An arginine on a helix of the target, a ParE-like toxin domain protein from a type II toxin-antitoxin system of Bacillota, met both chains of the starting antibody Fv.

Target sequence: MMYKAVLLPRAEKQLRKLKDRGLIQEFRECLREICEQPSRKSKVGDLQGVWAHGFSYRGVSYRVAYFLDREKQTVYVIGLGSHEGFWEEIKRYLK

Starting antibody: VH: QVQLVESGGGVVQPGRSLRLSCAASGFTFSEEDMHWVRQAPGKGLEWVAVMWFGDDSTDYVDSVKGRFTISRDNSKNTLYLQMNRLRAEDTAVYYCAREVFEFIEGEPIINIYSIDVWGQGTTVTVSS VL: DIQMTQSPSSLSASVGDRVTITCRASQGVSDWLGWYQQKPGKAPKRLIYAASYLQSGVPSRFSGSGSGTEFTLTISSVQPEDFVTYYCLQGFSTPATFGGGTKVEIK

The predicted pose of the binder on its target:
Amino acid sequence: MMYKAVLLPRAEKQLRKLKDRGLIQEFRECLREICEQPSRKSKVGDLQGVWAHGFSYRGVSYRVAYFLDREKQTVYVIGLGSHEGFWEEIKRYLK
Amino acid sequence: QVQLVESGGGVVQPGRSLRLSCAASGFTFSEEDMHWVRQAPGKGLEWVAVMWFGDDSTDYVDSVKGRFTISRDNSKNTLYLQMNRLRAEDTAVYYCAREVFEFIEGEPIINIYSIDVWGQGTTVTVSS
Amino acid sequence: DIQMTQSPSSLSASVGDRVTITCRASQGVSDWLGWYQQKPGKAPKRLIYAASYLQSGVPSRFSGSGSGTEFTLTISSVQPEDFVTYYCLQGFSTPATFGGGTKVEIK
């Protein structure tokens, strides 16, 4: 019914550096929403197989990037970001 | 096996300084958050300070701000607590503790930080 | 700062009794709540993390529940080695704060 989530190395390192535990908690809720309906979120146009879902925290818009594996019912989280260069960082990581 | 060993405790007069050390082994010390927690005689546990990995930023309980400094030397796998202007109320057993990023299995995988390993403690007594 | 109010401060039980210890947070801490056991003269030992997850090697008679502001530690059938002191710890924000502790004593 609900998908599993796996943090890829980039996402794990990113979360380990977050000091704002409220932000971590909002990310966990966002991930829960992704895993409930992973194929009902936005596809990232130029990044093959990459999906996105967002949330707001303290007036800042964040986005979570992930891969979807329907066979294993697994969401692979690539990263979290709030800045204009986030998608370029994701593109570089995937090369 | 993960191990934390504190040292440097002792008996000192009020106003003096003391430096505690915590030797770490069995894990990648530079990649973990480290804490000091204390326990006054016959009392409960009180969190004292944290040093987060990465940029080595810090935070402290208000009662020690400006007097205590947490630091670490990653080349020696050692955490320190410099305690200046000691007061009688600083008398306690001081524990070094590691906080890890726990992997919570299930749907979805949800990670959370939690203190998992403690040293055996070192005793600081501040008396006239 | 988030205060943790732990109750009771002490209790008496017989071997085999069900024991329940509670912690209340002054603000929501989600599931950022751990339970620790401390034997006299020893360092604390983690029993429960993330409010309800049992540390590997801890007997299954220990369980945790709760989220937000109210949390419980339950010992389903207390054993002789369980007559020690227990603490909760919120790790949601600094300063991290412990409950006042609960001493479980043999009746």
């Amino acid at each position: 019914m609900m998908y599993k989530a796996v943090l890829l190395p980039r996402a794990e390192k990113q979360l380990r550096k977050l000091k704002d535990r409220g932000l971590i908690q909002e990310f966990r809720e966002c991930l829960r929403e992704i895993c409930e309906q992973p194929s009902r979120k936005s596809k990232v146009g130029d990044l093959q197989g990459v999906w996105a879902h967002g949330f707001s925290y303290r007036g800042v818009s964040y986005r979570v990037a992930y891969f979807l594996d329907r066979e294993k019912q697994t969401v692979y989280v690539i990263g979290l970001g709030s800045h204009e260069g986030f998608w370029e960082e994701i593109k570089r990581y995937l090369k | 096996q993960v191990q934390l060993v504190e040292s440097g405790g002792g008996v000192v007069q009020p106003g003096r300084s003391l430096r505690l050390s915590c030797a770490a082994s069995g894990f990648t010390f530079s990649e973990e958050d480290m804490h000091w927690v204390r326990q006054a005689p016959g009392k409960g546990l009180e969190w004292v300070a944290v040093m987060w990995f990465g940029d080595d930023s810090t935070d402290y309980v208000d009662s020690v701000k400006g007097r205590f400094t947490i630091s670490r030397d990653n080349s020696k796998n050692t955490l320190y607590l410099q305690m200046n202007r000691l007061r009688a109320e600083d008398t306690a057993v001081y524990y070094c503790a590691r906080e890890v990023f726990e992997f919570i299995e299930g749907e979805p995988i949800i990670n959370i930080y939690s203190i998992d390993v403690w040293g055996q403690g070192t005793t600081v007594t501040v008396s006239s | 700062d988030i205060q943790m109010t732990q109750s009771p401060s002490s209790l008496s039980a017989s071997v085999g009794d069900r024991v329940t210890i509670t912690c209340r947070a002054s603000q929501g801490v989600s599931d950022w709540l751990g339970w620790y056991q401390q034997k006299p003269g020893k360092a604390p030992k983690r029993l429960i993390y993330a409010a309800s997850y049992l540390q590997s090697g801890v007997p299954s008679r220990f369980s945790g529940s709760g989220s937000g502001t109210e949390f419980t530690l339950t010992i389903s059938s207390v054993q002789p080695e369980d007559f020690v002191t227990y603490y909760c710890l919120q790790g949601f924000s600094t300063p991290a704060t412990f409950g006042g502790g609960t001493k479980v004593e043999i009746k």

That arginine, R21, formed a salt bridge with heavy-chain E99 and lay against heavy-chain Y113 and light-chain W32 and F92. The site also included basic target residues R16, K17, K19 and R28, and hydrophobic L7, L15 and I24. Numbering runs sequentially along each chain. Nothing was measured experimentally: all structures and binding effects were computed predictions. Each variant was built on and compared with the baseline, the best design up to that point.

## Variant 1: heavy-chain positions 52, 54 and 111

Three heavy-chain mutations came together: W to Y at position 52, G to Y at position 54 and N to A at position 111. The tryptophan had rested against target K19, the glycine had no lasting contact, and the asparagine had grazed target R28.

The result was a large predicted gain and became the baseline. Heavy-chain Y52 stayed against target K19, the other new tyrosine reached K17, and the alanine settled against R28. Covering the hydrocarbon stems of these basic side chains may have helped, but no single mutation could be credited.

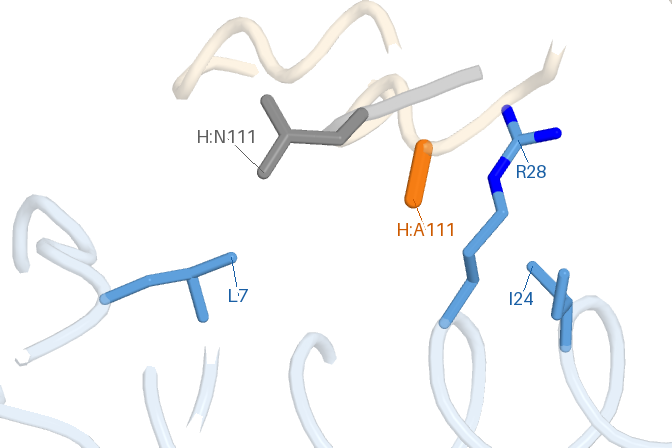
Heavy-chain N to A at position 111, with the old side chain gray, the new one orange, and target L7, I24 and R28 blue. Dashes in these pictures mark polar contacts in a single prediction; some don't hold up in repeat predictions, and the text doesn't count them.

## Variant 2: heavy-chain position 109

The mutation I to T at position 109 replaced a residue that touched target L31 and made a backbone hydrogen bond with R28. It was predicted to be very harmful. No reliable binding pose emerged, though a smaller, more polar side chain plausibly suited the leucine less well.

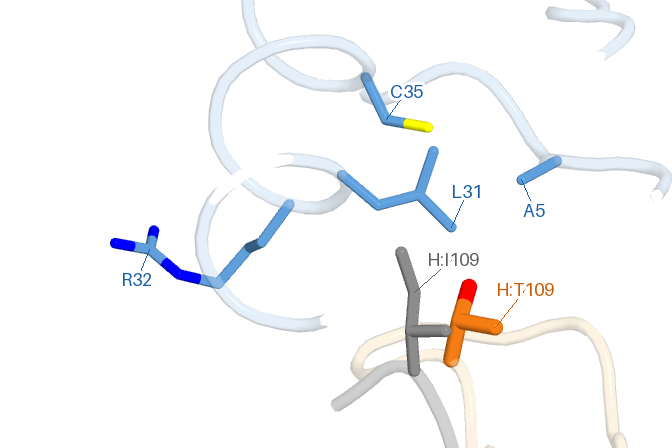
Heavy-chain I to T at position 109, with target A5, L31, R32 and C35.

## Variant 3: heavy-chain position 110

The neighboring isoleucine had only brushed target R28 before the mutation I to Q at position 110. A predicted loss followed. Glutamine added a hydrogen bond to R28, so the contacts did not explain the result.

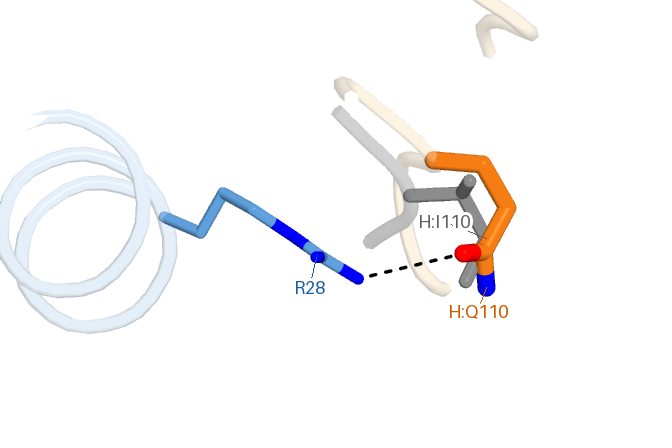
Heavy-chain I to Q at position 110, beside target R28.

## Variant 4: light-chain position 31

Changing D to E at position 31 lengthened an acid that formed a salt bridge with target R28. This was predicted to be harmful. The bridge survived, light-chain S30 gained a hydrogen bond to target R28, and heavy-chain E105 reached target K4. The contacts offered no clear cause, though the shorter acid may have fitted with less strain.

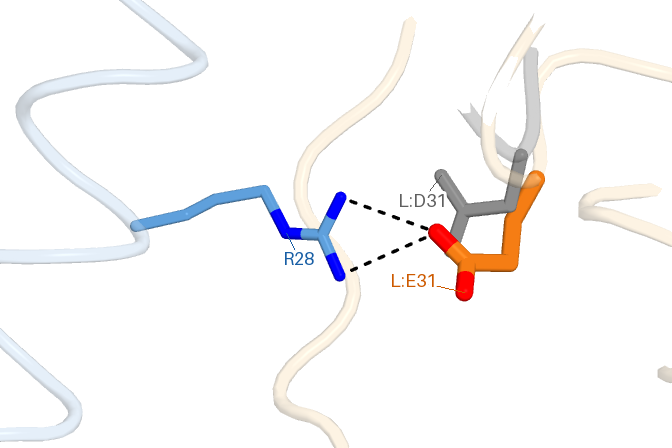
Light-chain D to E at position 31, beside target R28.

## Variant 5: light-chain position 91

With G to Y at position 91, a large ring replaced a glycine in faint contact with target R21. The outcome was a predicted loss. Tyrosine engaged R21 no more closely, perhaps adding bulk where it could not be used.

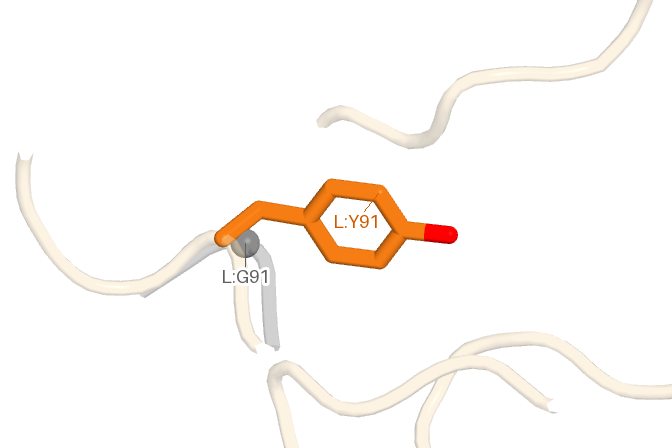
Light-chain G to Y at position 91, with no target residue near enough to draw.

## Variant 6: positions on both chains

Heavy-chain I to Q at position 110 was combined with light-chain S to L at position 30 and G to A at position 91. The serine had hydrogen-bonded to target Q25, while the isoleucine and glycine had skimmed R28 and R21, respectively.

The predicted loss was large, and the complex had no dependable pose. The glutamine, already unfavorable alone, may have contributed, but the individual shares were unclear.

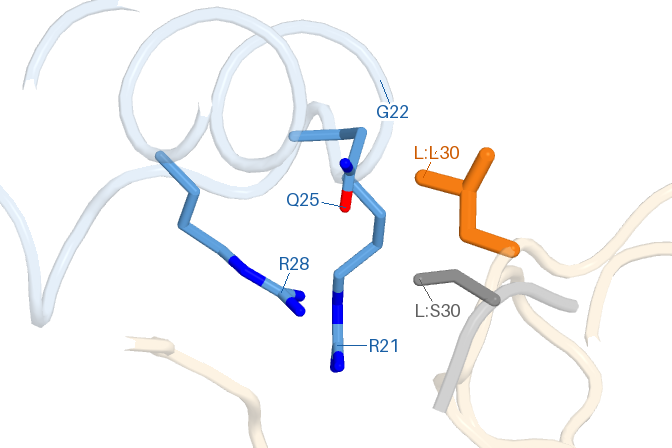
Light-chain S to L at position 30, with target R21, G22, Q25 and R28.

## Variant 7: heavy-chain position 55

The mutation D to S at position 55 removed an acid paired with target K19. It was predicted to be harmless but no improvement, so the baseline kept aspartate. Serine scarcely reached K19, and heavy-chain E107 came near the like-charged target E36. The salt bridge seemed dispensable, perhaps because water competed for those charges.

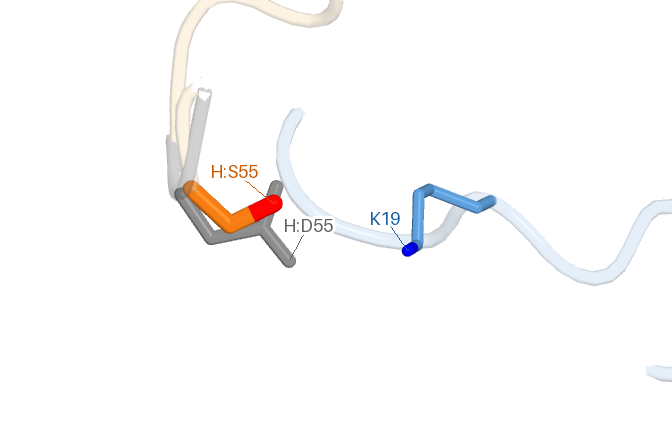
Heavy-chain D to S at position 55, beside target K19.

## Variant 8: heavy-chain position 105

A charge reversal, E to R at position 105, altered a residue in marginal contact with target A5. It was predicted to be harmful, although arginine lay more closely against A5. Positive charge near target K4 might have outweighed that packing.

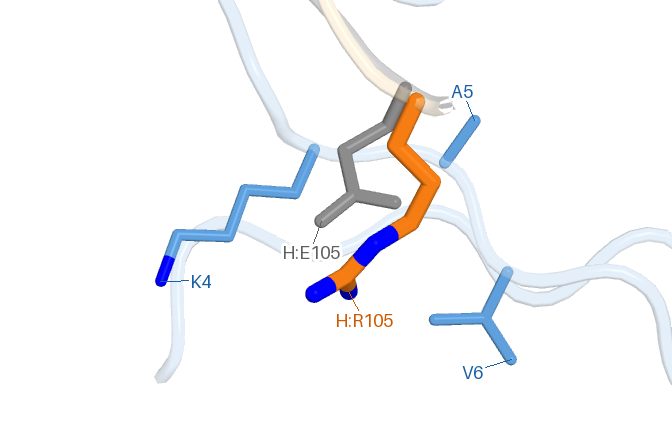
Heavy-chain E to R at position 105, with target K4, A5 and V6.

## Variant 9: heavy-chain position 110

Here I to E at position 110 put an acid where isoleucine had grazed target R28. The variant brought a predicted loss despite a new salt bridge with R28. Both polar replacements had now gained a bond and fared worse, suggesting that isoleucine supported the loop's shape or internal packing.

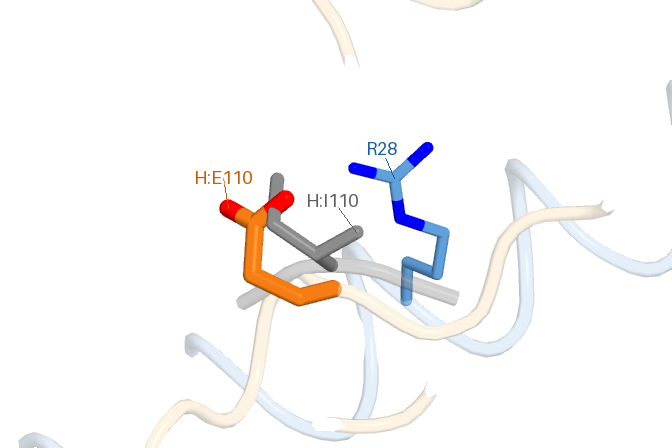
Heavy-chain I to E at position 110, beside target R28.

## Variant 10: light-chain position 92

The mutation F to T at position 92 exchanged a ring lying against target R21 for a small polar side chain. A large predicted loss resulted. Threonine hardly touched R21, which suggested that the arginine needed a broad surface to rest on.

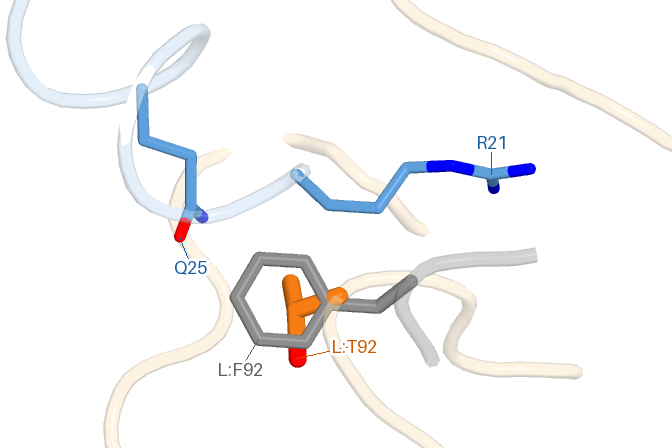
Light-chain F to T at position 92, with target R21 and Q25.

## Variant 11: heavy-chain positions 32, 105 and 109

This variant joined E to Y at position 32, E to G at position 105 and I to S at position 109. In the baseline, the glutamates lightly touched target R16 and A5, respectively, and the isoleucine engaged R28 and L31.

The combination was predicted to be harmful. None of the new residues held a steady target contact, while heavy-chain P108 moved against target L31 and C35. The loop apparently rearranged without making up for what it had lost.

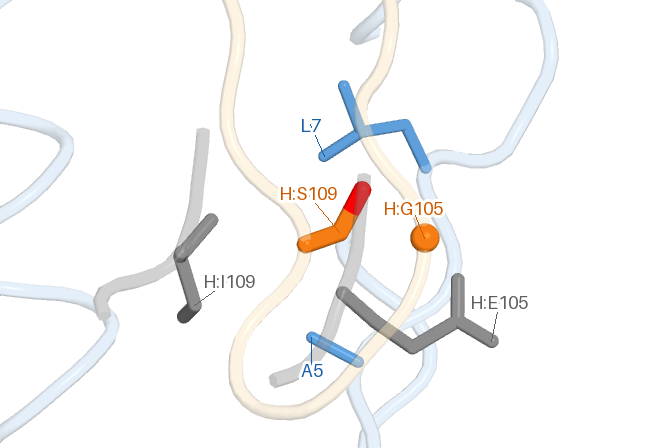
Heavy-chain I to S at position 109 and E to G at position 105, with the old binder overlaid on the new pose near target A5 and L7.

## Variant 12: heavy-chain position 54

The tyrosine resting on target K17 was replaced through Y to D at position 54. This gave a predicted loss, even though aspartate kept contact with K17 and formed a salt bridge with K19. The ring's wider surface was probably worth more than another charge pair, and heavy-chain S57 also lost its hydrogen bond to target K19.

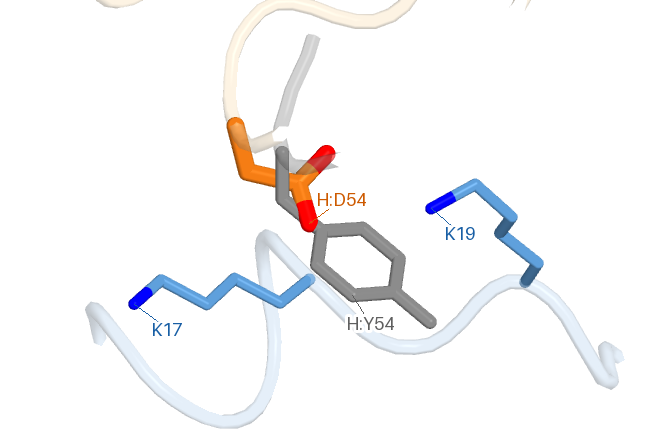
Heavy-chain Y to D at position 54, with target K17 and K19.

## Variant 13: light-chain position 30

Now made alone, S to L at position 30 replaced a hydrogen-bond partner of target Q25. The predicted effect was neutral, and the baseline stood. Leucine lay against Q25 and heavy-chain E105 reached target K4, but light-chain W32 lost its hydrogen bond to target Q25. New packing may have roughly balanced the lost bonds.

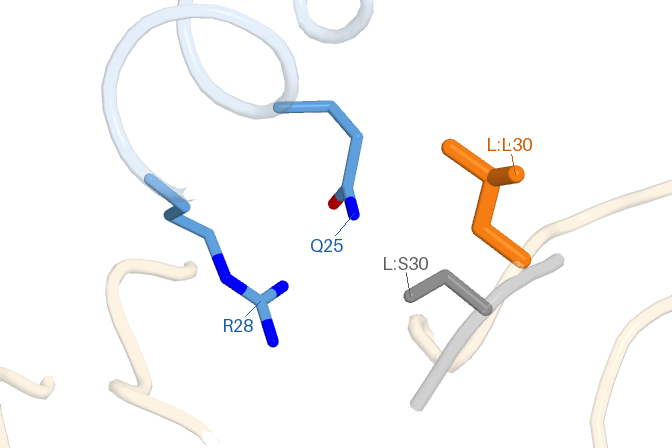
Light-chain S to L at position 30, with target Q25 and R28.

## Variant 14: heavy-chain position 53

Before the mutation F to P at position 53, phenylalanine had leaned on target R16. The change was predicted to be harmful. Proline made no lasting contact, and heavy-chain E31 lost its backbone hydrogen bond to target R16. A new salt bridge between heavy-chain D33 and target R21 apparently could not compensate.

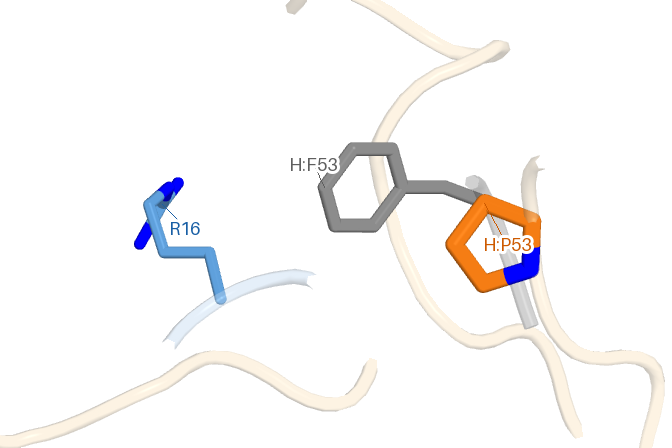
Heavy-chain F to P at position 53, beside target R16.

## Variant 15: light-chain position 91

The glycine that skimmed target R21 was changed again, through G to N at position 91. This was predicted to be helpful and entered the baseline. Asparagine made a backbone hydrogen bond with R21, as glycine had in the starting design, and heavy-chain E105 met target K4. Unlike tyrosine, asparagine may have steadied the backbone in a shape suited to that bond.

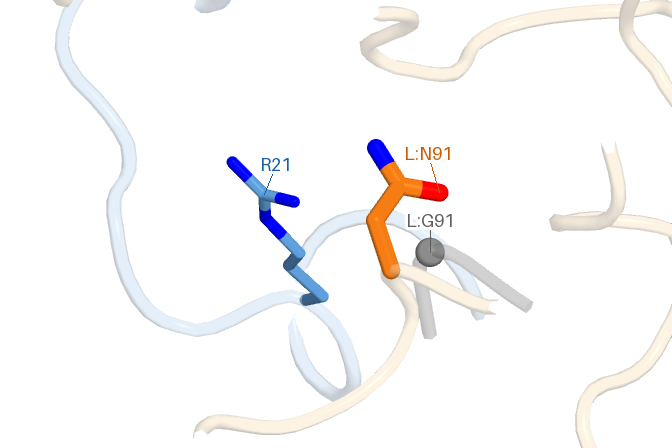
Light-chain G to N at position 91, beside target R21.

## Variant 16: light-chain position 93

The mutation S to R at position 93 replaced a serine with no consistent target contact. It produced a predicted gain and was carried forward. The arginine sat near target R58, a like-charge pairing that did not explain the benefit. Light-chain F92 gained contact with target G22, so the effect may have been indirect.

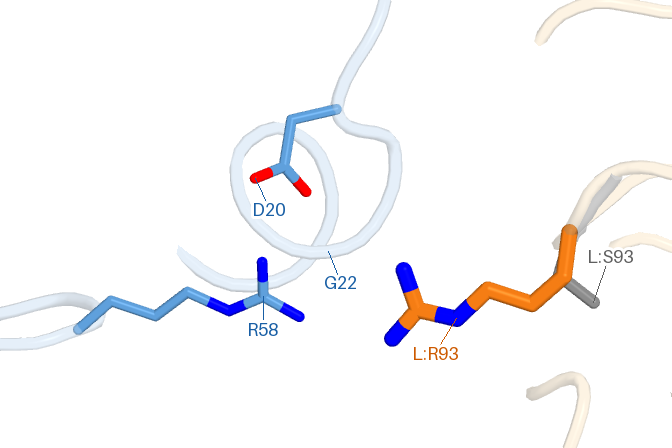
Light-chain S to R at position 93, with target D20, G22 and R58.

## Variant 17: positions on both chains

Heavy-chain P to G at position 108 and I to T at position 109 accompanied light-chain A to F at position 96. Of the old residues, only isoleucine had steadily engaged the target, at R28 and L31.

Together they brought a predicted loss. Threonine kept the backbone bond with target R28 but lay against R32 instead of L31, and the glycine and phenylalanine made only glancing contacts. Heavy-chain E105 left target K4, and light-chain W32 and F92 lost their packing against target Q25. A more flexible loop may have shifted the fit, though no mutation was isolated.

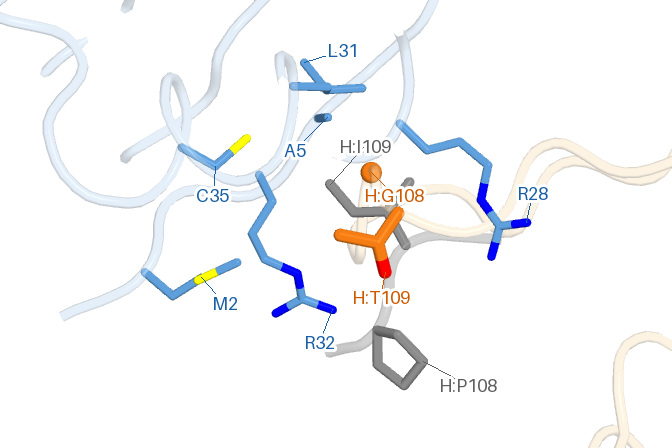
Heavy-chain I to T at position 109 and P to G at position 108, with target M2, A5, R28, L31, R32 and C35.

## The resulting design and its lessons

Variant 16 was the best overall, with a confidently modelled interface and a large predicted gain over the start. It carried heavy-chain Y52, Y54 and A111 and light-chain N91 and R93.

Final antibody: VH: QVQLVESGGGVVQPGRSLRLSCAASGFTFSEEDMHWVRQAPGKGLEWVAVMYFYDDSTDYVDSVKGRFTISRDNSKNTLYLQMNRLRAEDTAVYYCAREVFEFIEGEPIIAIYSIDVWGQGTTVTVSS VL: DIQMTQSPSSLSASVGDRVTITCRASQGVSDWLGWYQQKPGKAPKRLIYAASYLQSGVPSRFSGSGSGTEFTLTISSVQPEDFVTYYCLQNFRTPATFGGGTKVEIK

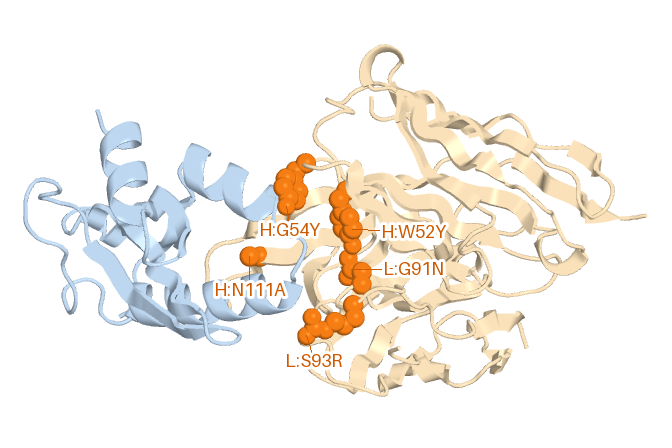
The whole final complex, with the target pale blue, the binder pale orange and the side chains that differ from the start as orange spheres.

The predictions favored aromatic surfaces against this target's basic side chains: heavy-chain Y52, F53 and Y54 on target K19, R16 and K17, and heavy-chain Y113 with light-chain W32 and F92 around target R21. That arginine also kept its salt bridge with heavy-chain E99, which was never varied, and a backbone bond with light-chain N91. Near target R28, the favored design had a short acid at light-chain position 31 and a small alanine at heavy-chain position 111. Arginine was preferred to serine at light-chain position 93, for uncertain reasons.

In the long heavy-chain loop, the predictions favored isoleucine at positions 109 and 110, while heavy-chain F101 and F103, also never varied, covered target A5, L7, L15 and L31. Heavy-chain position 55 and light-chain position 30 each tolerated a substitution. The predictions argued against making those isoleucines polar, removing interface rings, placing a bulky ring at light-chain position 91 or reversing the charge at heavy-chain position 105. Basic as the site was, an extra salt bridge did not by itself ensure a predicted gain.